# Designing a nanobody against an anaerobic benzoate catabolism regulator

The target is a bacterial transcriptional regulator of anaerobic benzoate catabolism. Its site combines a valine-rich helix face with nearby loops and an acidic C-terminal tail.

Target sequence: MSVLIKKNVQIIERNGKPEYAVLPYDDYIALTGYDNGQTVPHEVVEMMVVDDMSIIKAWRKYLGLTQKNVAAKAGISQSALAQIERAGQNPHRNTLVKLAKAMNLQLEQLDLEEN

Starting nanobody (VHH): QVQLVESGGGLVQAGGSLRLSCAASGATYDAYISTWFRQAPGKEREFVAAVFTIDGKTTYLPSVKGRFTISRDNAKNTVYLQMSSLKPEDTAVYYCGGIRRLSLGSGRFKRYWGQGTQVTVSS

Here is the predicted structure of the unmutated complex.
């Protein structure tokens, strides 16, 4: 195991050998881009890329939820959700807030920034 | 600010080969996923190939598997699509892209697209 940042890193040794490193959480996330289960799973990203799904559709399918139930919880029609789920859509922030709540996600987990 | 710039497109006869390049301008660009997509006139864009940085896994559109190879040259910060055994149905504008995993907060992922390079395969 390698140490990627030397500042603010504690090394925990076992039997005189380095075994664990402790570093600030923000540094860990910045260095690894690690998904700690509170962001976006690799499988969701794979659906977005390989199957050309929107992040919303990828999450819904990953969570095993139907369009009907998600739309109902979000207060929108099923046809509106189907349109929002099309690739290349850029739904309004208010809509993303409603969908995140409906799927029990944080808003950041549905927020895909494009250049 | 990162911009992706494709090159290597052009006109080629069926059965021929082309190598597309995708360079990131500016500072080093560390993608979580590097991709190629294509779009023919009047059609929706279509996934072609991806390479995942973390494990080097590649995935291909079935119709191009065995003919196209995606690769990354980290020293040149460049992603390639080697295309061989080209067919007229491969004619399209090819876009490189990528997804960069960002820190917490707004913009957890940022997706980048190039401007596209035309590939035309004639019989």
């Amino acid at each position: 195991m390698s140490v990627l940042i030397k500042k603010n890193v504690q090394i925990i040794e076992r039997n005189g050998k380095p075994e664990y490193a402790v570093l600030p959480y923000d540094d860990y996330i910045a260095l690894t881009g690690y998904d700690n289960g509170q962001t976006v799973p690799h499988e969701v990203v794979e659906m977005m890329v390989v199957d050309d799904m929107s992040i919303i559709k990828a999450w819904r399918k990953y969570l095993g939820l139907t369009q009907k139930n998600v739309a109902a919880k979000a207060g929108i029609s099923q046809s509106a959700l189907a349109q929002i789920e099309r690739a290349g859509q850029n739904p309004h922030r208010n809509t993303l807030v409603k969908l995140a709540k409906a799927m029990n996600l944080q808003l950041e987990q549905l927020d895909l920034e494009e250049n | 600010q990162v911009q992706l710039v494709e090159s290597g497109g052009g006109l080629v006869q069926a059965g021929g080969s082309l190598r597309l390049s995708c360079a990131a301008s500016g500072a080093t660009y560390d993608a979580y996923i590097s991709t190629w997509f294509r779009q023919a006139p009047g059609k929706e864009r279509e996934f072609v190939a991806a390479v995942f940085t973390i494990d080097g896994k590649t995935t291909y559109l079935p119709s191009v598997k065995g003919r196209f190879t995606i690769s990354r040259d980290n020293a040149k910060n460049t992603v390639y699509l080697q295309m061989s055994s080209l067919k007229p149905e491969d004619t399209a504008v090819y876009y490189c892209g990528g997804i960069r995993r960002l820190s917490l907060g707004s913009g957890r992922f940022k997706r980048y697209w190039g401007q596209g390079t035309q590939v035309t395969v004639s019989s």

All structures and binding outcomes here are computed predictions, not assay measurements. Numbering runs sequentially along each chain, not by an antibody scheme, and mutations are always in the binder.

Initially, the binder's CDR1 and CDR2 loops meet the target helix from His42 to Val50, its framework reaches target Asp52, and its CDR3 backbone pairs with the target's tail.

## Round 1: Arg101Leu/Lys110Asn

In CDR3, Arg101 grazes target Val40 and Lys110 forms a salt bridge with target Glu113. Does Arg101Leu/Lys110Asn favour or disfavour binding?

Prediction: It disfavours binding, so the starting sequence remains the working design. No reliable pose emerges. Losing two positive charges near an acidic tail may be responsible.

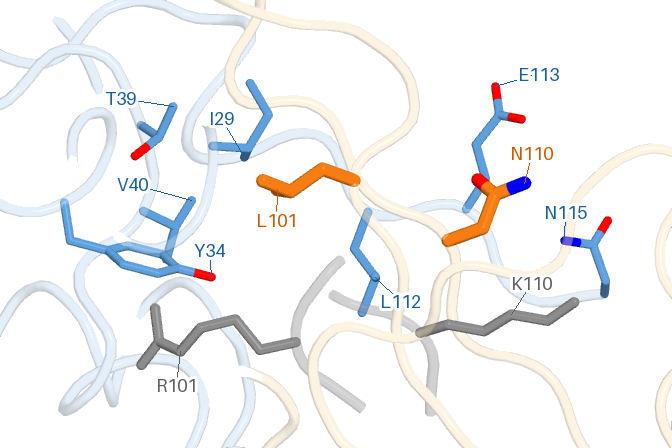
Arg101Leu/Lys110Asn near target Val40 and Glu113, with old side chains gray, new ones orange and target residues blue. Only one of the repeated predictions is pictured each time, with dashes for its possible hydrogen bonds; only those that persist from model to model count as bonds in the text.

## Round 2: Leu104Ile/Arg111Gly

CDR3's Leu104 brushes target Tyr25, while Arg111 pairs backbones with target Glu113 and Asn115 and rests against Glu114. Might Leu104Ile/Arg111Gly bind more poorly?

Prediction: Yes, far poorer binding is expected, and the pair is dropped. The pose is too uncertain to interpret, though a flexible glycine could loosen the stretch that grips the tail.

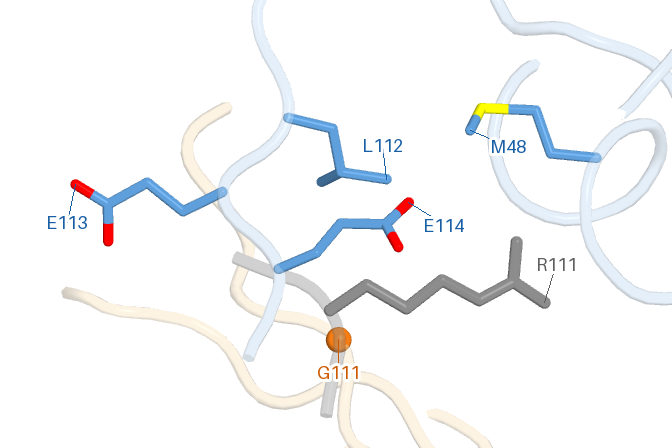
Arg111Gly near target Met48, Glu113 and Glu114.

## Round 3: Thr59Tyr/Gly105Tyr

Thr59 in CDR2 lies against target Val50; Gly105 in CDR3 has no stable contact. Is Thr59Tyr/Gly105Tyr positive, negative or null for affinity?

Prediction: Null, most likely, so neither is kept. Tyr59 retains target Val50 and hydrogen-bonds to Glu46, while Tyr105 reaches target Tyr25 and Asn36. Binder Lys57 loses its salt bridge to target Glu46, perhaps cancelling these gains.

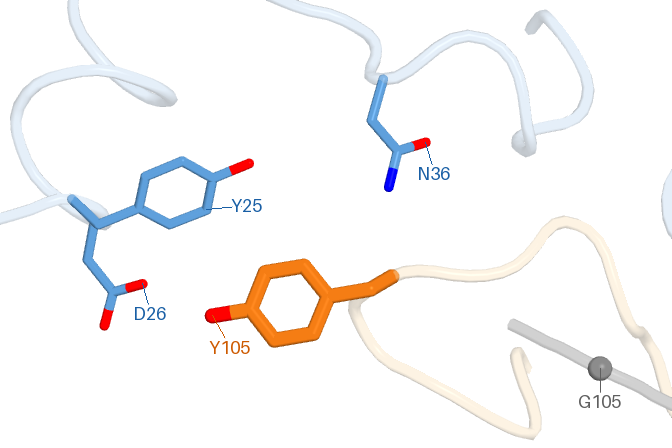
Gly105Tyr near target Tyr25 and Asn36, with the old binder laid onto the new pose.

## Round 4: Arg101Lys/Leu102Phe

CDR3's Arg101 and Leu102 only skim target Val40 and Glu113, respectively. Does Arg101Lys/Leu102Phe help or hinder binding?

Prediction: It does neither, and the working design stands. Lys101 grazes target Thr39 and Phe102 finds no steady partner. The pose shifts, bringing binder Thr35 and Phe37 against target Val49. Preserving charge at these peripheral positions may explain the tolerance.

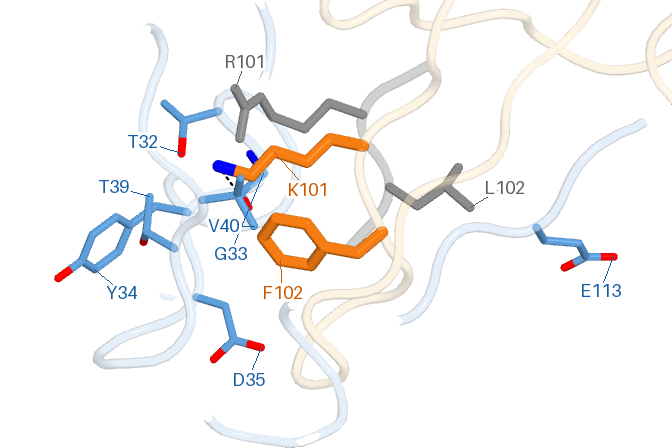
Arg101Lys/Leu102Phe near target Thr39, Val40 and Glu113.

## Round 5: Phe52Tyr/Thr59Val

In CDR2, Phe52 sits against target His42 and Glu46, and Thr59 against target Val50. Might Phe52Tyr/Thr59Val weaken binding?

Prediction: No; it should bind better, and it becomes the working design. Tyr52 keeps both contacts and adds a hydrogen bond to target Glu46, while Val59 only brushes target Val50. Binder Ile99 gains target Val45, though binder Lys110 loses its salt bridge. Pairing a hydroxyl with a carboxylate plausibly helps, but neither mutation is tested alone.

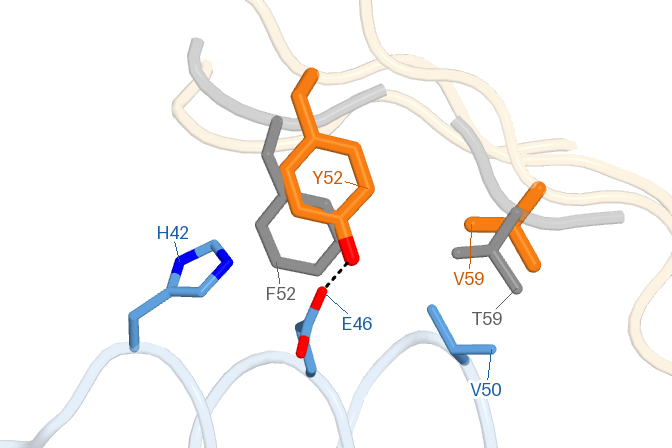
Phe52Tyr/Thr59Val beside target His42, Glu46 and Val50.

## Round 6: Ile33Met/Leu104Phe

Ile33 in CDR1 contacts target Val49, and Leu104 now leans on target Tyr25. How does Ile33Met/Leu104Phe rate for affinity?

Prediction: Negative, most likely, so it is discarded. Both new side chains keep the same partners. Binder Tyr52 loses its packing against target Glu46 while binder Lys110 regains its salt bridge, a trade that does not clearly explain the decline.

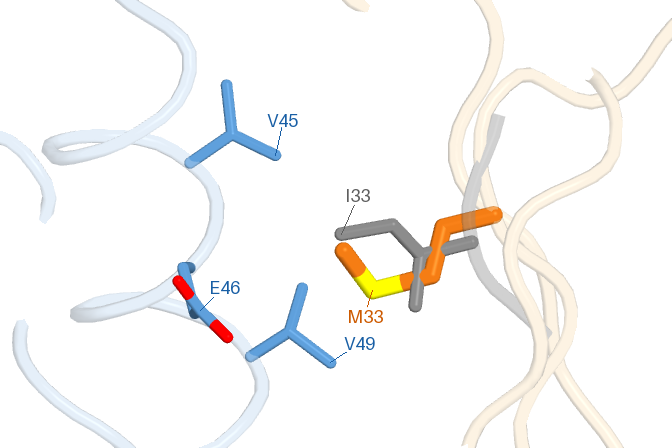
Ile33Met beside target Val45, Glu46 and Val49.

## Round 7: Arg108Ile

Arg108 in CDR3 forms salt bridges with target Asp111 and Glu113. Does Arg108Ile favour or disfavour binding?

Prediction: It disfavours binding, and arginine stays. Ile108 makes only glancing contact with target Glu108 and Asp111. A short, nonpolar side chain cannot pair with carboxylates, so the lost salt bridges are the likely cause.

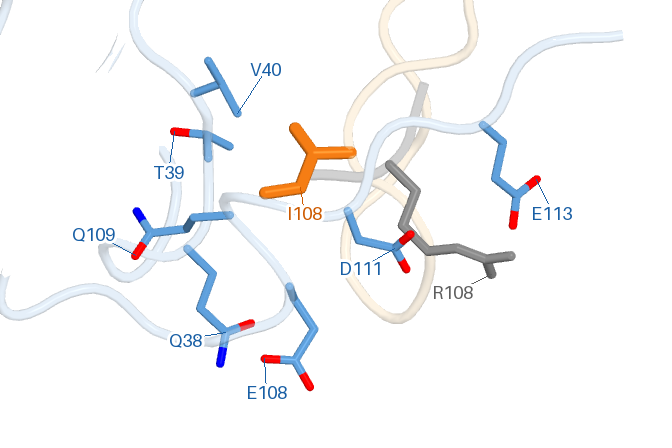
Arg108Ile near target Glu108, Asp111 and Glu113.

## Round 8: Leu102Arg/Lys110Asn

Leu102 lightly touches target Glu113, and Lys110 lies against that same residue. Might Leu102Arg/Lys110Asn bind more poorly?

Prediction: No; binding should be similar, and the pair is not adopted. Arg102 forms salt bridges with target Asp111 and Glu113, but Asn110 scarcely reaches the tail and binder Arg108 loses its bridge to target Glu113. Charge pairing seems to be largely redistributed.

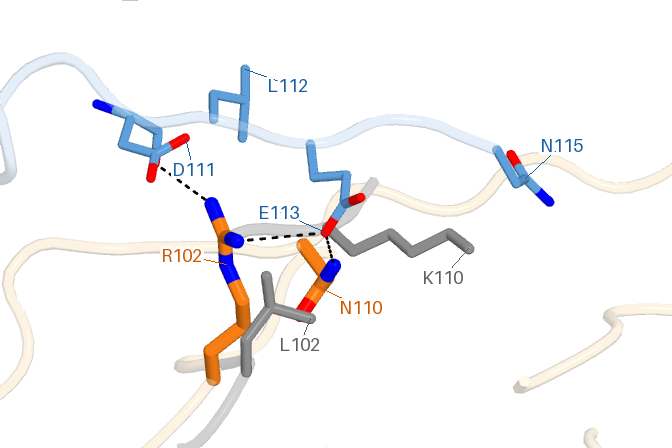
Leu102Arg/Lys110Asn beside target Asp111, Leu112 and Glu113.

## Round 9: Tyr32Ser/Leu102Gln

Tyr32 in CDR1 hydrogen-bonds to target His42 and covers both it and Val45; Leu102 grazes target Glu113. Is Tyr32Ser/Leu102Gln positive, negative or null for affinity?

Prediction: Negative, most likely, leaving the working design unchanged. Ser32 has no lasting contact, although Gln102 hydrogen-bonds to target Glu113 and binder Lys110 recovers its salt bridge. Losing the bond to target His42, with nothing replacing it, may outweigh those gains.

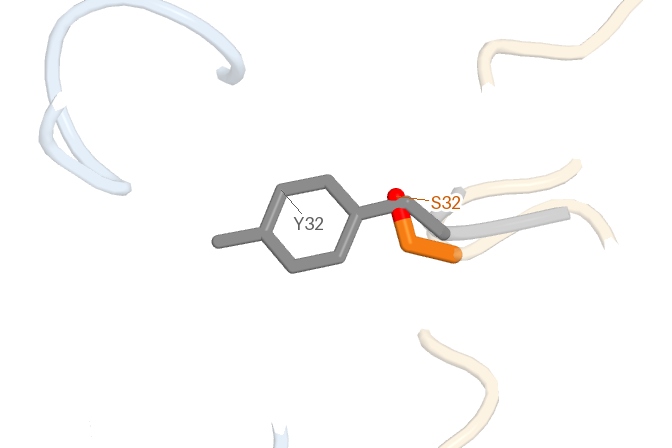
Tyr32Ser, with the old binder laid onto the new pose and no target residue close enough to draw.

## Round 10: Gly107Leu/Lys110Arg

CDR3's Gly107 shares a backbone hydrogen bond with target Gln38, and Lys110 rests on target Glu113. Does Gly107Leu/Lys110Arg help or hinder binding?

Prediction: It hinders binding and is set aside. Leu107 contacts target Gln38, Thr39 and Glu108 without the backbone bond, while Arg110 behaves much like lysine. A greasy side chain may suit this polar patch poorly, though the two mutations are not separated.

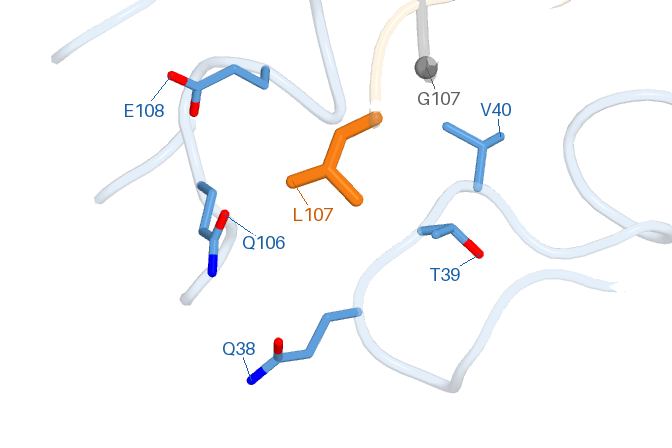
Gly107Leu near target Gln38, Thr39 and Glu108.

## Round 11: Ile33Tyr/Phe109Leu

Ile33 touches target Val49. Phe109 in CDR3 covers target Val40 and Val45 and pairs backbones with Glu113. Might Ile33Tyr/Phe109Leu weaken binding?

Prediction: No; it should bind better, and both mutations are carried forward. Tyr33 hydrogen-bonds to target His42 and spans Val45, Glu46 and Val49, while binder Tyr32 releases that histidine. Leu109 keeps the backbone bond and meets target Val40 and Met48. Binder Phe47, Val59 and Ile99 also gain helix contacts, suggesting that the pair improves the overall fit.

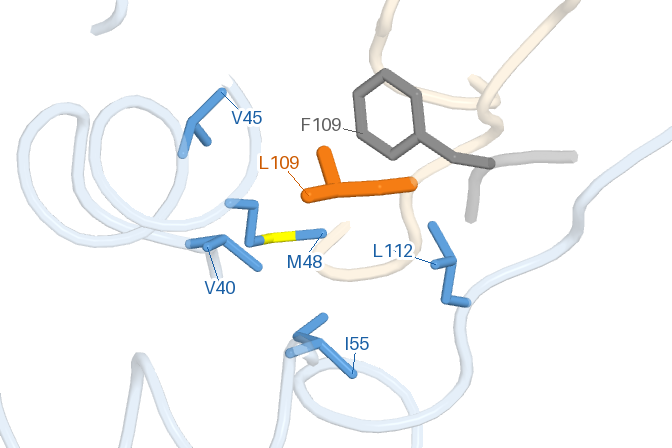
Phe109Leu among target Val40, Val45 and Met48.

## Round 12: Tyr33Gly/Asp55Tyr

Tyr33 stretches along the target helix from His42 to Val49, while Asp55 in CDR2 skims target Ser2. How does Tyr33Gly/Asp55Tyr rate for affinity?

Prediction: Negative, most likely, so neither is retained. Neither new residue holds a steady contact, and binder Phe47 and Leu109 lose target Val49 and Met48, respectively. Despite some gains elsewhere, removing the ring probably leaves the helix poorly covered.

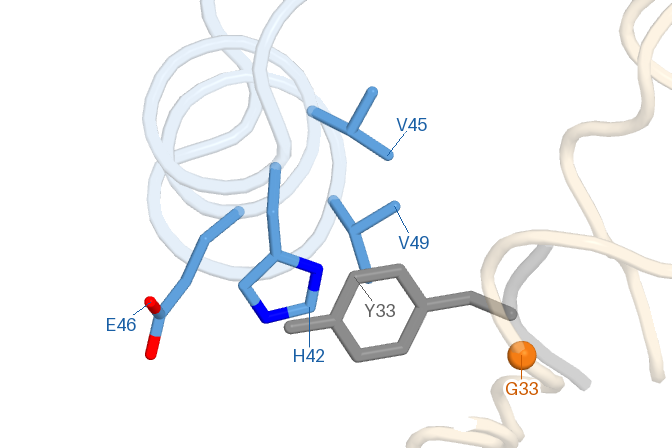
Tyr33Gly beside target His42, Val45, Glu46 and Val49.

## Round 13: Ser106Ile/Gly107Asn

In CDR3, Ser106 brushes target Gln38, Thr39 and Glu108, and Gly107 bonds to the backbone of target Gln38. Does Ser106Ile/Gly107Asn favour or disfavour binding?

Prediction: It does neither, and the working design stands. Ile106 has no stable partner, and Asn107 trades the backbone bond for packing against target Gln38. Polar asparagine may be tolerable here, or binder Tyr32's renewed bond to target His42 may compensate.

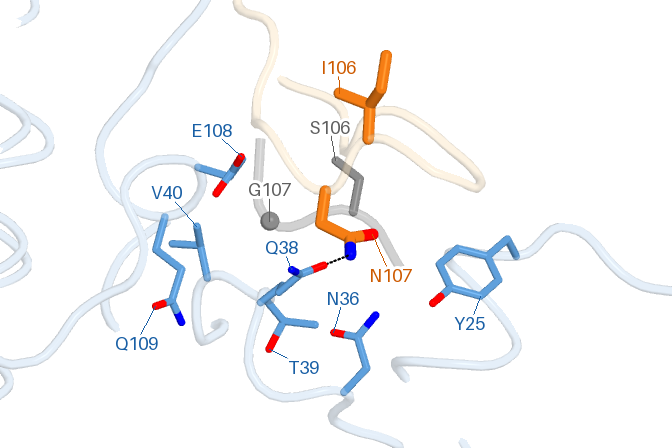
Ser106Ile/Gly107Asn near target Gln38, Thr39 and Glu108.

## Round 14: Tyr32Glu

In the working design, Tyr32 now rests only on target Val45. Might Tyr32Glu bind more poorly?

Prediction: No; it should bind better, and it joins the working design. Glu32 merely grazes target His42 and Val45. Binder Tyr33 gains a hydrogen bond to target Glu46 and binder Leu109 reaches target Val45, while a few loop and tail contacts disappear. The benefit may be indirect: with Tyr33 already holding the histidine, removing the neighbouring ring could let it settle better.

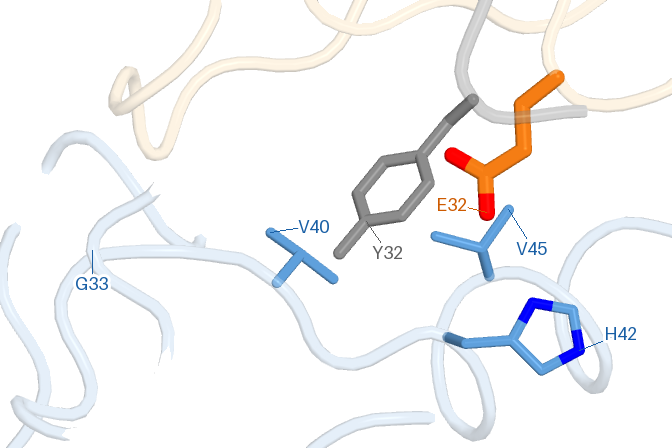
Tyr32Glu near target His42 and Val45.

## Round 15: Arg111Leu

Besides pairing with the tail and contacting target Glu114, Arg111 hydrogen-bonds to the backbone of target Met48. Is Arg111Leu positive, negative or null for affinity?

Prediction: Negative, most likely, so arginine remains. Leu111 preserves the backbone pairing and lies against target Leu112 and Glu114, but the bond to Met48 is gone. Arginine's long, charged side chain probably helps by linking the helix to the acidic tail.

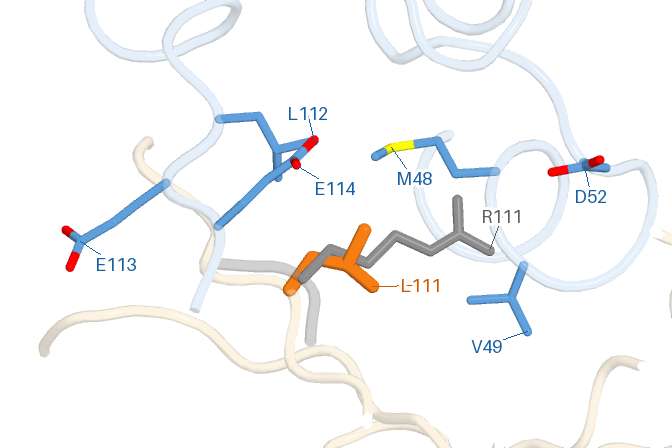
Arg111Leu near target Met48, Leu112 and Glu114.

## Round 16: Gly107Val/Arg111Gln

Gly107 bonds to the backbone of target Gln38, while Arg111 holds target Met48 and the tail. Does Gly107Val/Arg111Gln favour or disfavour binding?

Prediction: It strongly disfavours binding and is dropped. Val107 presses against target Gln38, Thr39, Glu108 and Gln109 without the backbone bond. Gln111 keeps the tail pairing but loses target Met48 and Glu114. The penalties suspected in rounds 10 and 15 may combine here.

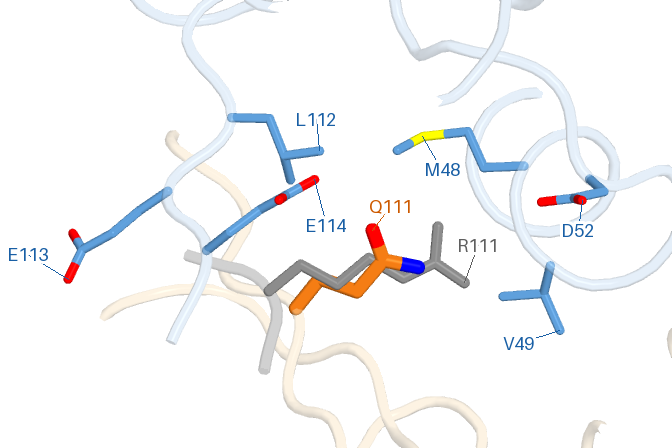
Arg111Gln near target Met48, Glu113 and Glu114.

## Which design comes out best?

The round 14 design, carrying Tyr32Glu/Ile33Tyr/Phe52Tyr/Thr59Val/Phe109Leu, is predicted to bind far better than the start, with a confidently modelled interface.

Final sequence: QVQLVESGGGLVQAGGSLRLSCAASGATYDAEYSTWFRQAPGKEREFVAAVYTIDGKTVYLPSVKGRFTISRDNAKNTVYLQMSSLKPEDTAVYYCGGIRRLSLGSGRLKRYWGQGTQVTVSS

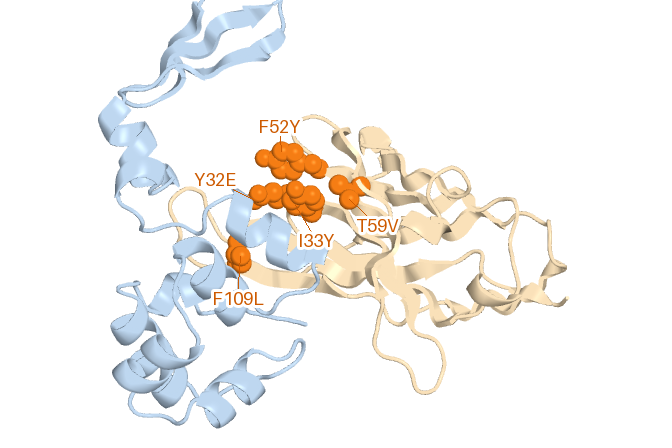
The final complex, with the target pale blue, the binder pale orange and side chains that differ from the start as orange spheres.

## What does this target want from a binder?

Along the helix, the predictions favour nonpolar coverage edged with hydrogen bonds. Binder Tyr33 supplies both, covering target Val45 and Val49 while bonding to His42 and Glu46. Binder Tyr52 adds a ring against the histidine, and binder Phe47, Val59, Ile99 and Leu109 cover the target's valines and Met48. With Tyr33 present, glutamate is preferred to tyrosine at binder position 32.

Around the acidic loops and tail, they favour backbone pairing through binder positions 109 and 111, supported by long, positive side chains. Binder Arg108 bridges target Asp111 and Glu113, binder Lys110 shares that glutamate, and framework Arg45 pairs with target Asp52. Binder Arg111 reaches back to the helix.

The predictions argue most directly against swapping binder Arg108 or Arg111 for nonpolar residues. Paired mutations also suggest avoiding glycine at binder positions 33 and 111, and branched nonpolar side chains at 107. Extra contacts alone do not ensure better predicted binding, since they often come at the expense of existing ones.